The binder covered a largely hydrophobic patch on a Trm112 family protein from Gammaproteobacteria. This surface was formed by a short helix near the N-terminus and neighboring loops, with charged residues around its rim.

Target sequence: MDKRLLDILCCPVSKTPVRLLNSSELHALNKAIDAGQVVTVADVAVQGRLSEGLITMDRKVVYRVEDGIPVMLPEEGIGTTQLNDFPAAV

Starting binder, a 70-residue minibinder: NKKKRKIKRTLESMKYLFPEYNNKVLKEIEEKGLDEEKTLLEFYKYMKKDKESDKRDIEILKIYIELVLN

Folding the sequences together gives this model.
């Protein structure tokens, strides 16, 4: 993921800054995806694991990264409140 | 075509990242009948010329263009 972009990119909905999912967050999300428990904002099932993702600083929404390109589409966002085992804020 | 998909997804993302340009600027550019790559480049040119553009937004779009066209 390009670090310059990571420093300045914001959520297209809330304008909240984003950061990379850490390893614990990514693992919890991918585990829920494997279990078929994850939908996007548009109610589309998320079928594949993420290799990278961006999360808003308020930890509410995840956006996927495709081949190093952040996909900043509101309808494809992944709400974190649907995730039962998502790590708590530290 | 992976590159073409990346450009299309980037252009879609730009509509939500820079909504102040979406309705008018994109309409004017679309009337030119440009392909998606050229549409993205024209959008960048417009933002650079616009004195009201946020430097942060210009840098975001510049980096996206570098990622998808290289």
């Amino acid at each position: 993921m390009d670090k310059r972009l990571l420093d300045i990119l914001c959520c297209p909905v809330s304008k909240t800054p984003v950061r990379l999912l850490n390893s614990s967050e990514l693992h919890a999300l991918n585990k829920a995806i494997d279990a078929g428990q994850v939908v996007t904002v548009a109610d589309v099932a998320v079928q594949g694991r993420l290799s990278e993702g961006l999360i808003t600083m308020d930890r509410k929404v995840v956006y996927r990264v495709e081949d190093g390109i952040p996909v900043m589409l509101p309808e494809e966002g992944i709400g974190t409140t649907q995730l039962n085992d998502f790590p708590a804020a530290v | 075509n992976k590159k073409k998909r990346k450009i299309k997804r980037t252009l879609e993302s730009m509509k939500y990242l820079f909504p102040e340009y979406n309705n008018k600027v994109l309409k004017e550019i679309e009337e030119k009948g440009l392909d998606e790559e050229k549409t993205l480049l024209e959008f960048y040119k417009y933002m650079k010329k616009d004195k009201e553009s946020d430097k942060r937004d210009i840098e975001i779009l510049k980096i996206y263009i570098e990622l998808v066209l290289n």

The binder's first helix lay along the target's stretch from Glu66 to Pro74, while its fourth helix met Leu5, Ile8, Leu9 and Ile69. All structures and binding outcomes here came from a predictive model, not from experiment. Each mutant was made from the best design so far, called the parent, and compared with it. Mutations always refer to the binder.

## Mutant 1

E12F/P19E underperformed the parent by a wide margin in silico. Binder Glu12 had rested against target Leu73, and Pro19, in a loop, had only grazed target Lys15. The mutant could not be placed reliably on the target, so its contacts offered no explanation.

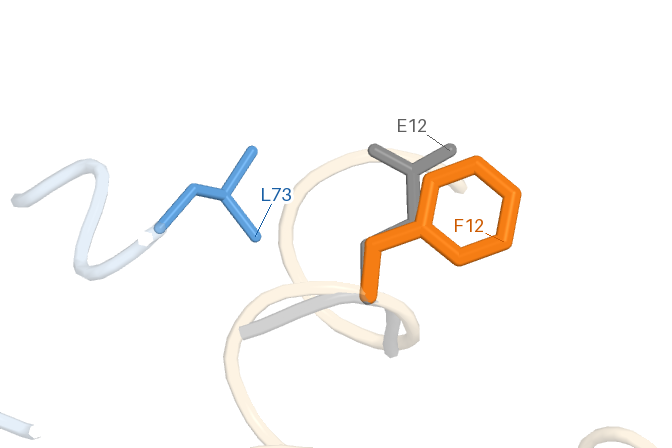
E12F beside target Leu73, with the old side chain gray, the new one orange and the target's residues blue. The close-ups each come from a single predicted structure, whose polar contacts are dashed; only those that persist from model to model count as bonds in the text.

## Mutant 2

S13Y/I63E came out far behind in the prediction. Binder Ser13 had hydrogen-bonded to the backbone of target Met72, and Ile63 had lain against target Asp2, Arg4 and Leu5. No dependable complex emerged. A bulky ring replacing serine, or a carboxylate beside Asp2 and Leu5, could each have been disruptive.

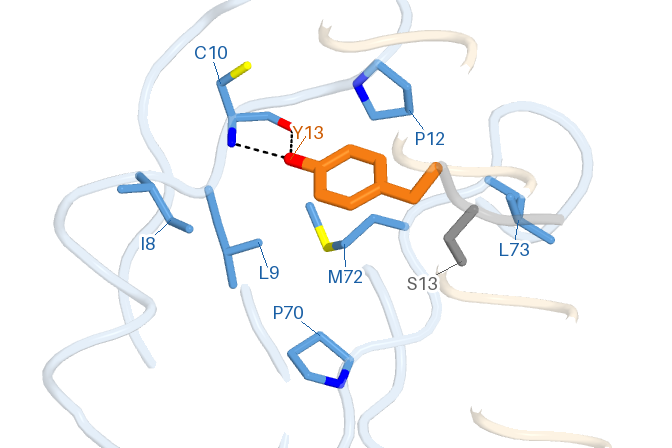
S13Y among target Ile8, Leu9, Pro12, Pro70 and Met72.

## Mutant 3

K2R/S53V was level with the parent by the score. Arginine kept the salt bridge that binder Lys2 had made with target Asp67, as expected when charge is conserved. Loop position 53 had no lasting target contact with either side chain. The parent was retained.

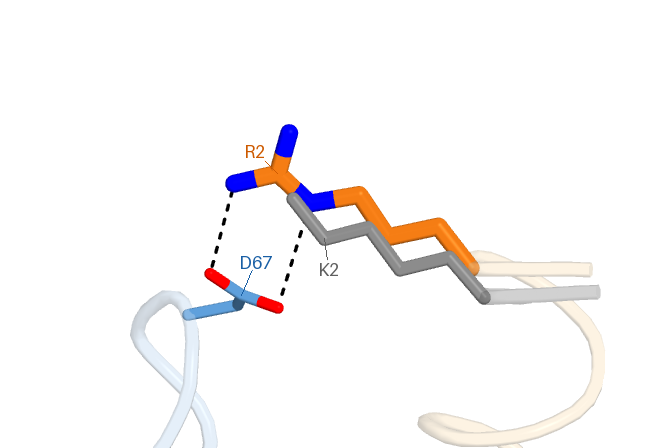
K2R next to target Asp67.

## Mutant 4

T10S/L67V performed about as well as the parent in silico and was not adopted. Binder position 10 only brushed target Ile69 in both forms. The shorter Val67 still met Ile69 but no longer reached target Asp2. Binder Arg56 also lost its hydrogen bond to the backbone of target Ile8, at no evident cost.

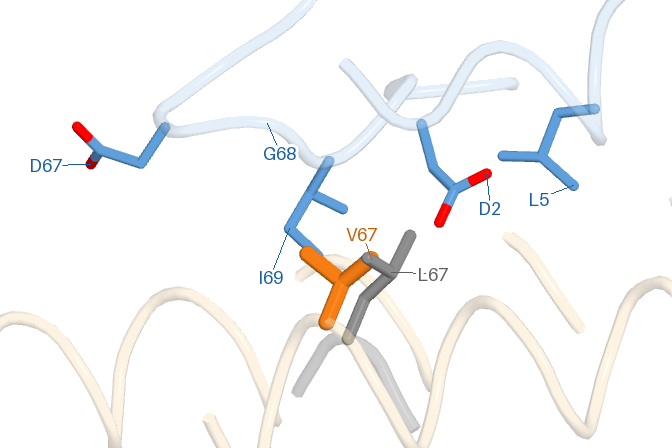
L67V near target Asp2, Leu5 and Ile69.

## Mutant 5

R56L/Y64N was greatly inferior by the score. Binder Arg56 had engaged target Ile8, while Tyr64 had sat against target Leu5, Ile69 and Pro70 and hydrogen-bonded to the Pro70 backbone. The mutant's placement was uncertain, but a small, polar asparagine would be a poor filler for that hydrophobic site.

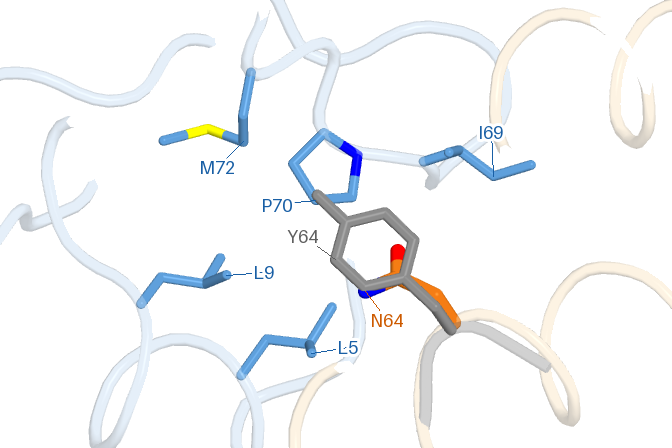
Y64N with target Leu5, Leu9, Ile69, Pro70 and Met72.

## Mutant 6

With R56M/Y64H, the design fell far behind in the prediction. Binder Met56 still touched target Ile8, without the hydrogen bond. His64 kept target Leu5 but lost Ile69 and Pro70, and binder Ile60 also left Leu5. Since Arg56's bond had seemed dispensable in mutant 4, the smaller, more polar ring at 64 was the likelier cause.

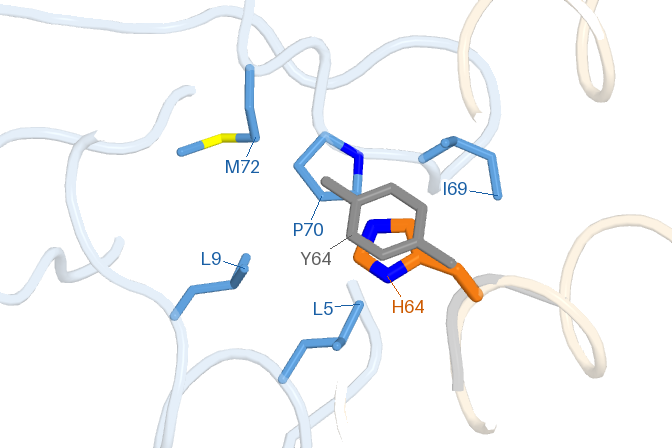
Y64H with target Leu5, Leu9, Ile69, Pro70 and Met72.

## Mutant 7

E12D/L17W underperformed heavily in silico. Binder Asp12 kept the contact with target Leu73. Leu17 had fitted against target Leu9, Pro12 and Met72, and tryptophan traded Pro12 for Cys10. Binder Ile60 and Ile63 lost target Leu5 and Asp2, respectively, suggesting that the large ring may have shifted the whole binder.

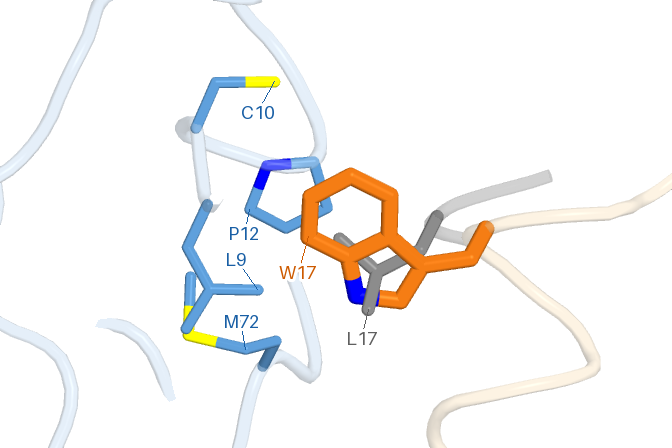
L17W against target Leu9, Cys10, Pro12 and Met72.

## Mutant 8

R9K/Y64F came out even in the prediction, so the parent stayed. Binder Lys9 preserved arginine's salt bridges to target Glu66 and Glu76. Phe64 gave up the hydrogen bond to target Pro70 but still covered Leu5, Ile69 and Pro70, and added Leu9. The hydrophobic ring therefore appeared to matter more than its hydroxyl.

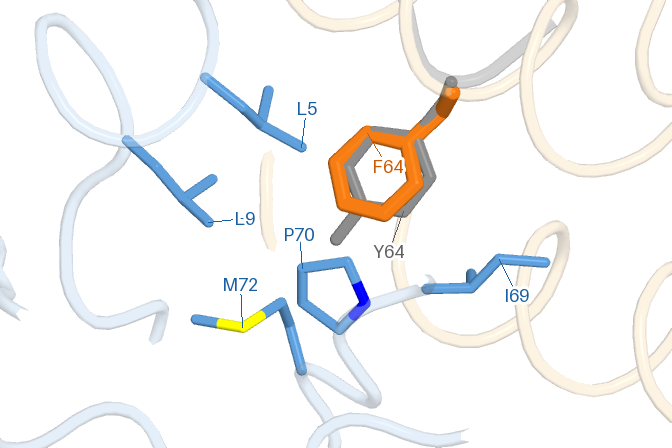
Y64F amid target Leu5, Leu9, Ile69, Pro70 and Met72.

## Mutant 9

K6L/Y16H outperformed the parent in silico. Binder Lys6 had touched target Asp67 and Ile69, whereas leucine met Glu66 and Ile69. His16 kept tyrosine's contact with target Pro74 but let go of Leu73, as did binder Glu12, and Arg56 lost its hydrogen bond. Leucine may have suited nonpolar Ile69 better, but the contacts did not clearly explain the gain. Both mutations were carried forward.

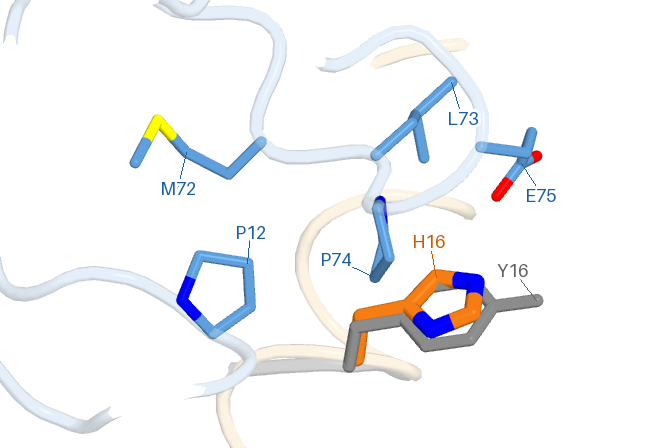
Y16H near target Pro12, Leu73, Pro74 and Glu75.

## Mutant 10

L11I/K38E was inferior to the new parent by the score. Neither position made a steady target contact before or after, so the interface did not account for the result. A β-branched residue in helix 1 or a charge reversal in helix 3 might have affected the binder's own fold.

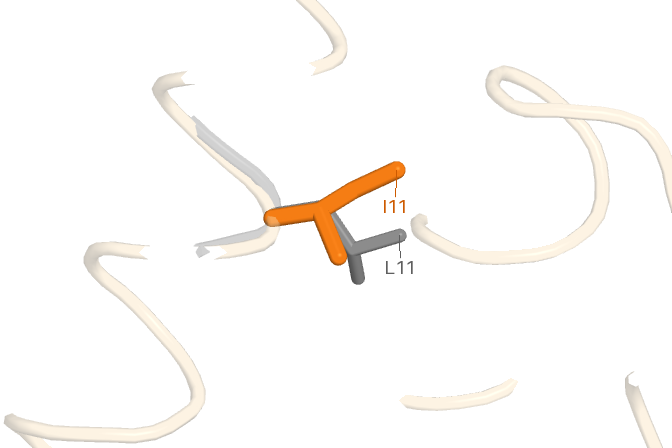
L11I, with no target residue near enough to draw.

## Mutant 11

S13Q/Y21S came out ahead in the prediction and became the parent. Binder Gln13 kept serine's hydrogen bond to the backbone of target Met72, while its longer side chain also lay along Val71 and Leu73. Binder Arg9 and Glu12 gained contact with Leu73, although Arg9 lost target Glu76 and Leu17 lost target Leu9. Position 21 stayed clear of the target, making glutamine the more plausible, though unproven, source of the gain.

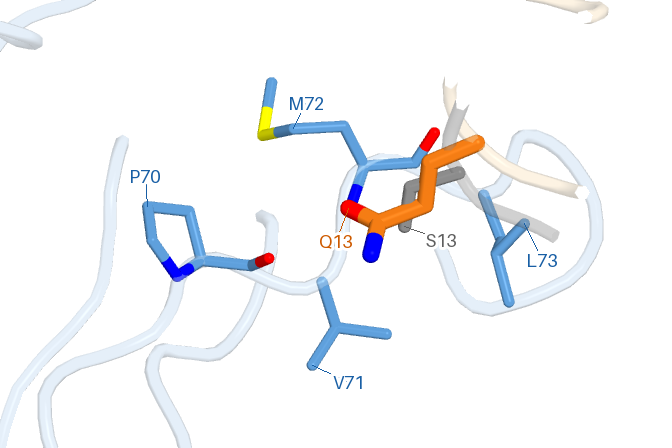
S13Q alongside target Pro70, Val71, Met72 and Leu73.

## Mutant 12

By the score, Q13R/E59A was much inferior to the parent. Binder Arg13 hydrogen-bonded to the backbone of target Pro70 and Val71 instead of Met72, and neighboring Arg9 left Val71 and Leu73 while regaining Glu76. Ala59 scarcely reached target Ile8, which glutamate had covered. Either the rearrangement or the lost packing could have been responsible.

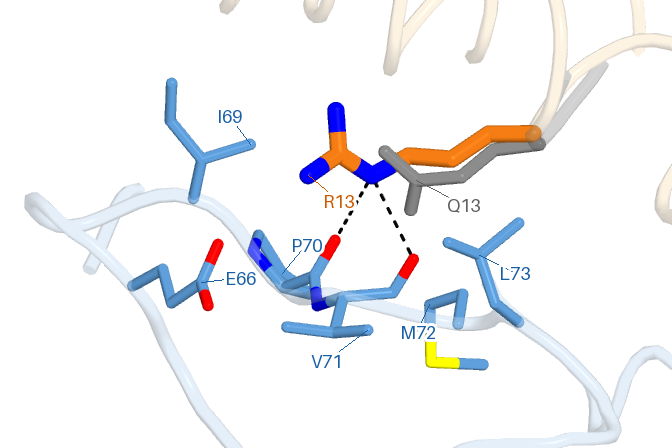
Q13R near target Pro70, Val71, Met72 and Leu73.

## Mutant 13

R9F/V68Y strongly underperformed in silico. Binder Arg9 had paired with target Glu66 and lain across Val71 and Leu73. Phenylalanine lost the salt bridge and hardly met either hydrophobic residue. Tyr68 pressed against target Ile69, but binder Leu67 lost that contact. Position 9 seemed better served by a long, flexible cation, even with target Arg64 nearby.

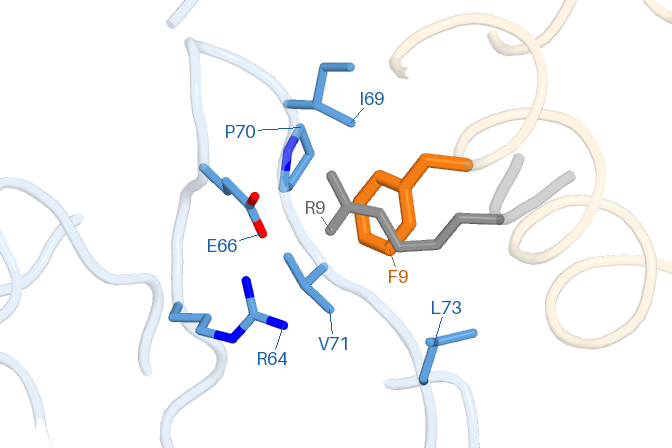
R9F with target Arg64, Glu66, Val71 and Leu73.

## Mutant 14

The prediction put Q13Y/H16Y far behind the parent. Binder Tyr13 touched target Leu9 and Met72 but gave up Val71, Leu73 and the hydrogen bond to Met72. Tyr16 regained Leu73 while losing the backbone hydrogen bond that His16 made with target Lys15 in this parent. Tyrosine at 16 had been tolerated in the starting design, so suspicion fell more on position 13.

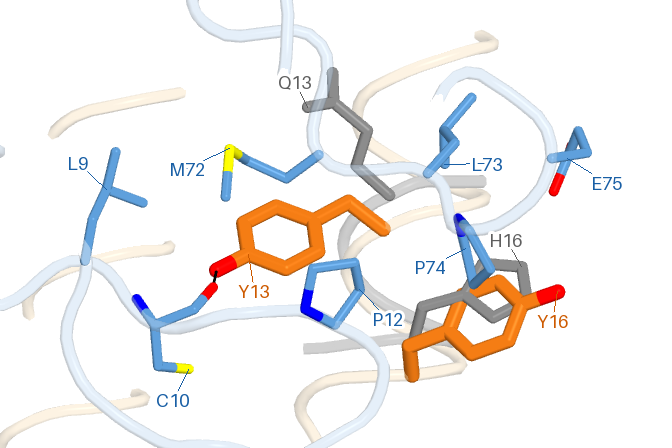
Q13Y and H16Y near target Leu9, Pro12, Met72, Leu73 and Pro74.

## Mutant 15

Q13W/Y64M proved far inferior by the score. Binder Trp13 lay against target Leu9, Pro70 and Met72, without glutamine's hydrogen bond. Met64 retained target Leu5 and Ile69 but lost Pro70 entirely. Both mutations removed bonds to the target backbone, and their effects could not be separated.

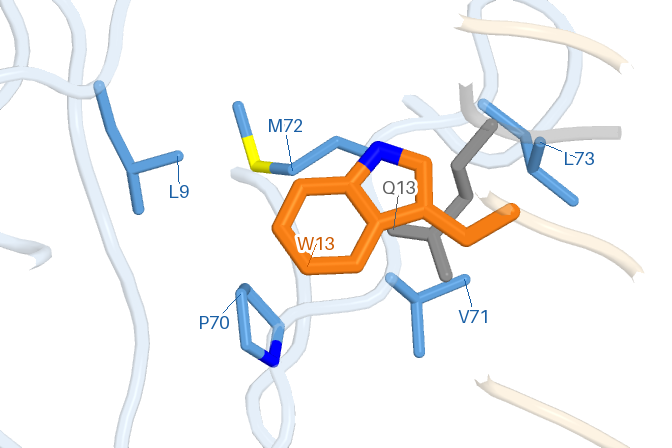
Q13W among target Leu9, Pro70, Val71, Met72 and Leu73.

## Mutant 16

R9I/Q13F underperformed the parent in silico. Binder Ile9 stayed on target Val71 and Leu73 but could not form the salt bridge with Glu66. Phe13 made no hydrogen bond and settled against target Leu9, Pro12 and Met72, while binder Leu17 lost Pro12 and Met72. The ring apparently took over its neighbor's site instead of adding to it.

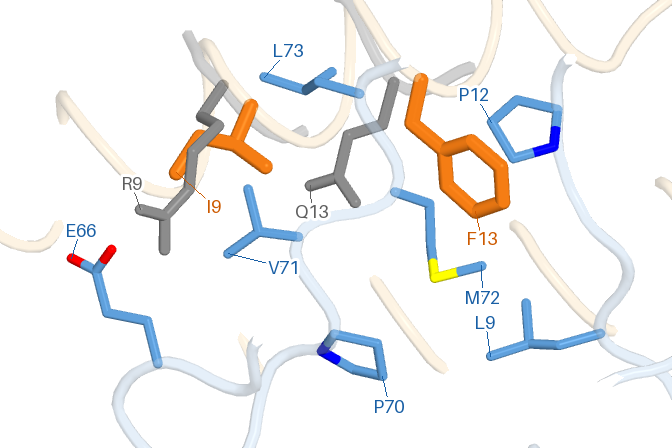
Q13F and R9I with target Leu9, Pro12, Glu66, Val71, Met72 and Leu73.

## Mutant 17

Y64D/L67S finished far behind in the prediction, with no trustworthy binding arrangement. In the parent, binder Tyr64 and Leu67 had both covered target Ile69, with Tyr64 also on Leu5 and Pro70. Short, polar replacements probably left this patch uncovered, and burying aspartate there would be costly.

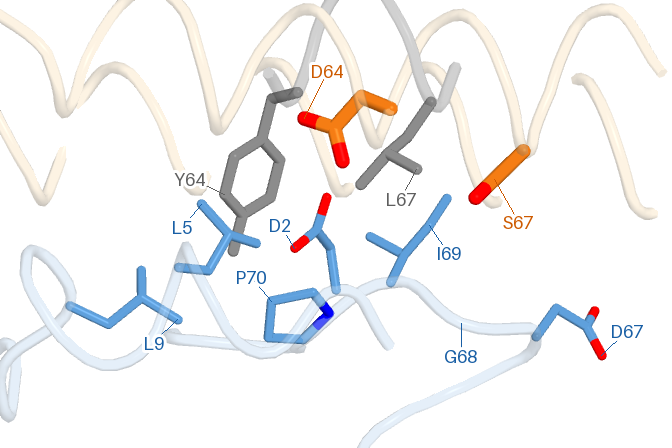
Y64D and L67S near target Asp2, Leu5, Ile69 and Pro70.

## Mutant 18

E12M/L17N was inferior to the parent by the score. Binder Met12 touched target Leu73 as glutamate had. Asn17 only skimmed target Pro12 and Met72, where leucine had made firm contact, and binder His16 lost its bond to target Lys15. The loss of nonpolar packing at 17 was the likelier explanation.

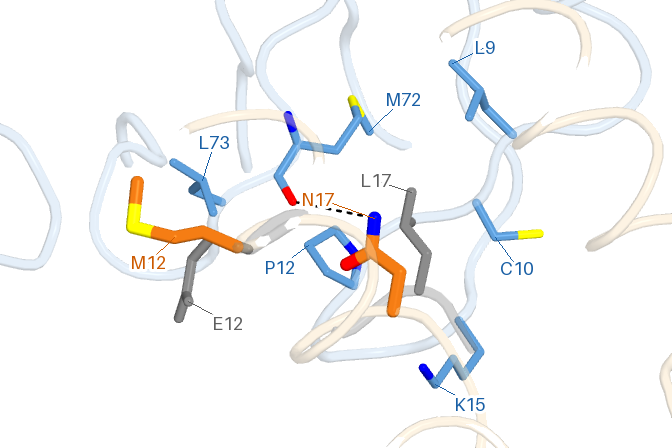
L17N and E12M near target Pro12, Lys15, Met72 and Leu73.

## The final design and the target's preferences

The best design was mutant 11, carrying K6L/S13Q/Y16H/Y21S. It outperformed the starting binder in silico, and its interface was predicted with confidence.

Final sequence: NKKKRLIKRTLEQMKHLFPESNNKVLKEIEEKGLDEEKTLLEFYKYMKKDKESDKRDIEILKIYIELVLN

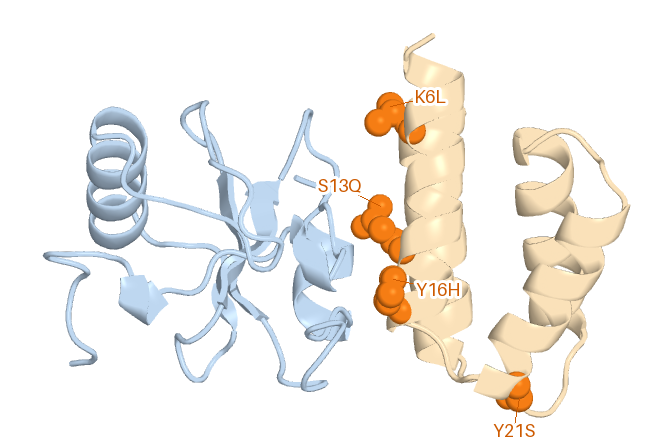
The final complex, with the target pale blue, the binder pale orange and the side chains that differ from the start as orange spheres.

Because mutations came in pairs, preferences at single positions remained inferences. On helix 4, the predictions favored tyrosine or phenylalanine at binder position 64, covering target Leu5, Ile69 and Pro70. Every mutant with asparagine, histidine, methionine or aspartate there fell far behind. Binder Ile60, Ile63 and Leu67 completed this hydrophobic face, with valine tolerated at 67.

On helix 1, the predictions favored glutamine at 13, slim enough to follow target Val71 to Leu73 while bonding to the Met72 backbone. Serine was workable, whereas aromatic residues and arginine appeared only in poorer designs. Leucine at 17, against target Pro12 and Met72, fared better than tryptophan or asparagine. Leu6 and His16 arrived together in an improved design, with histidine resting on target Pro74.

At the rim, the predictions favored arginine or lysine at binder positions 2 and 9, facing target Asp67 and Glu66. The changes they disfavored were oversized rings at 13 and 17, small polar side chains on the hydrophobic patch, and loss of the positive charge at 9.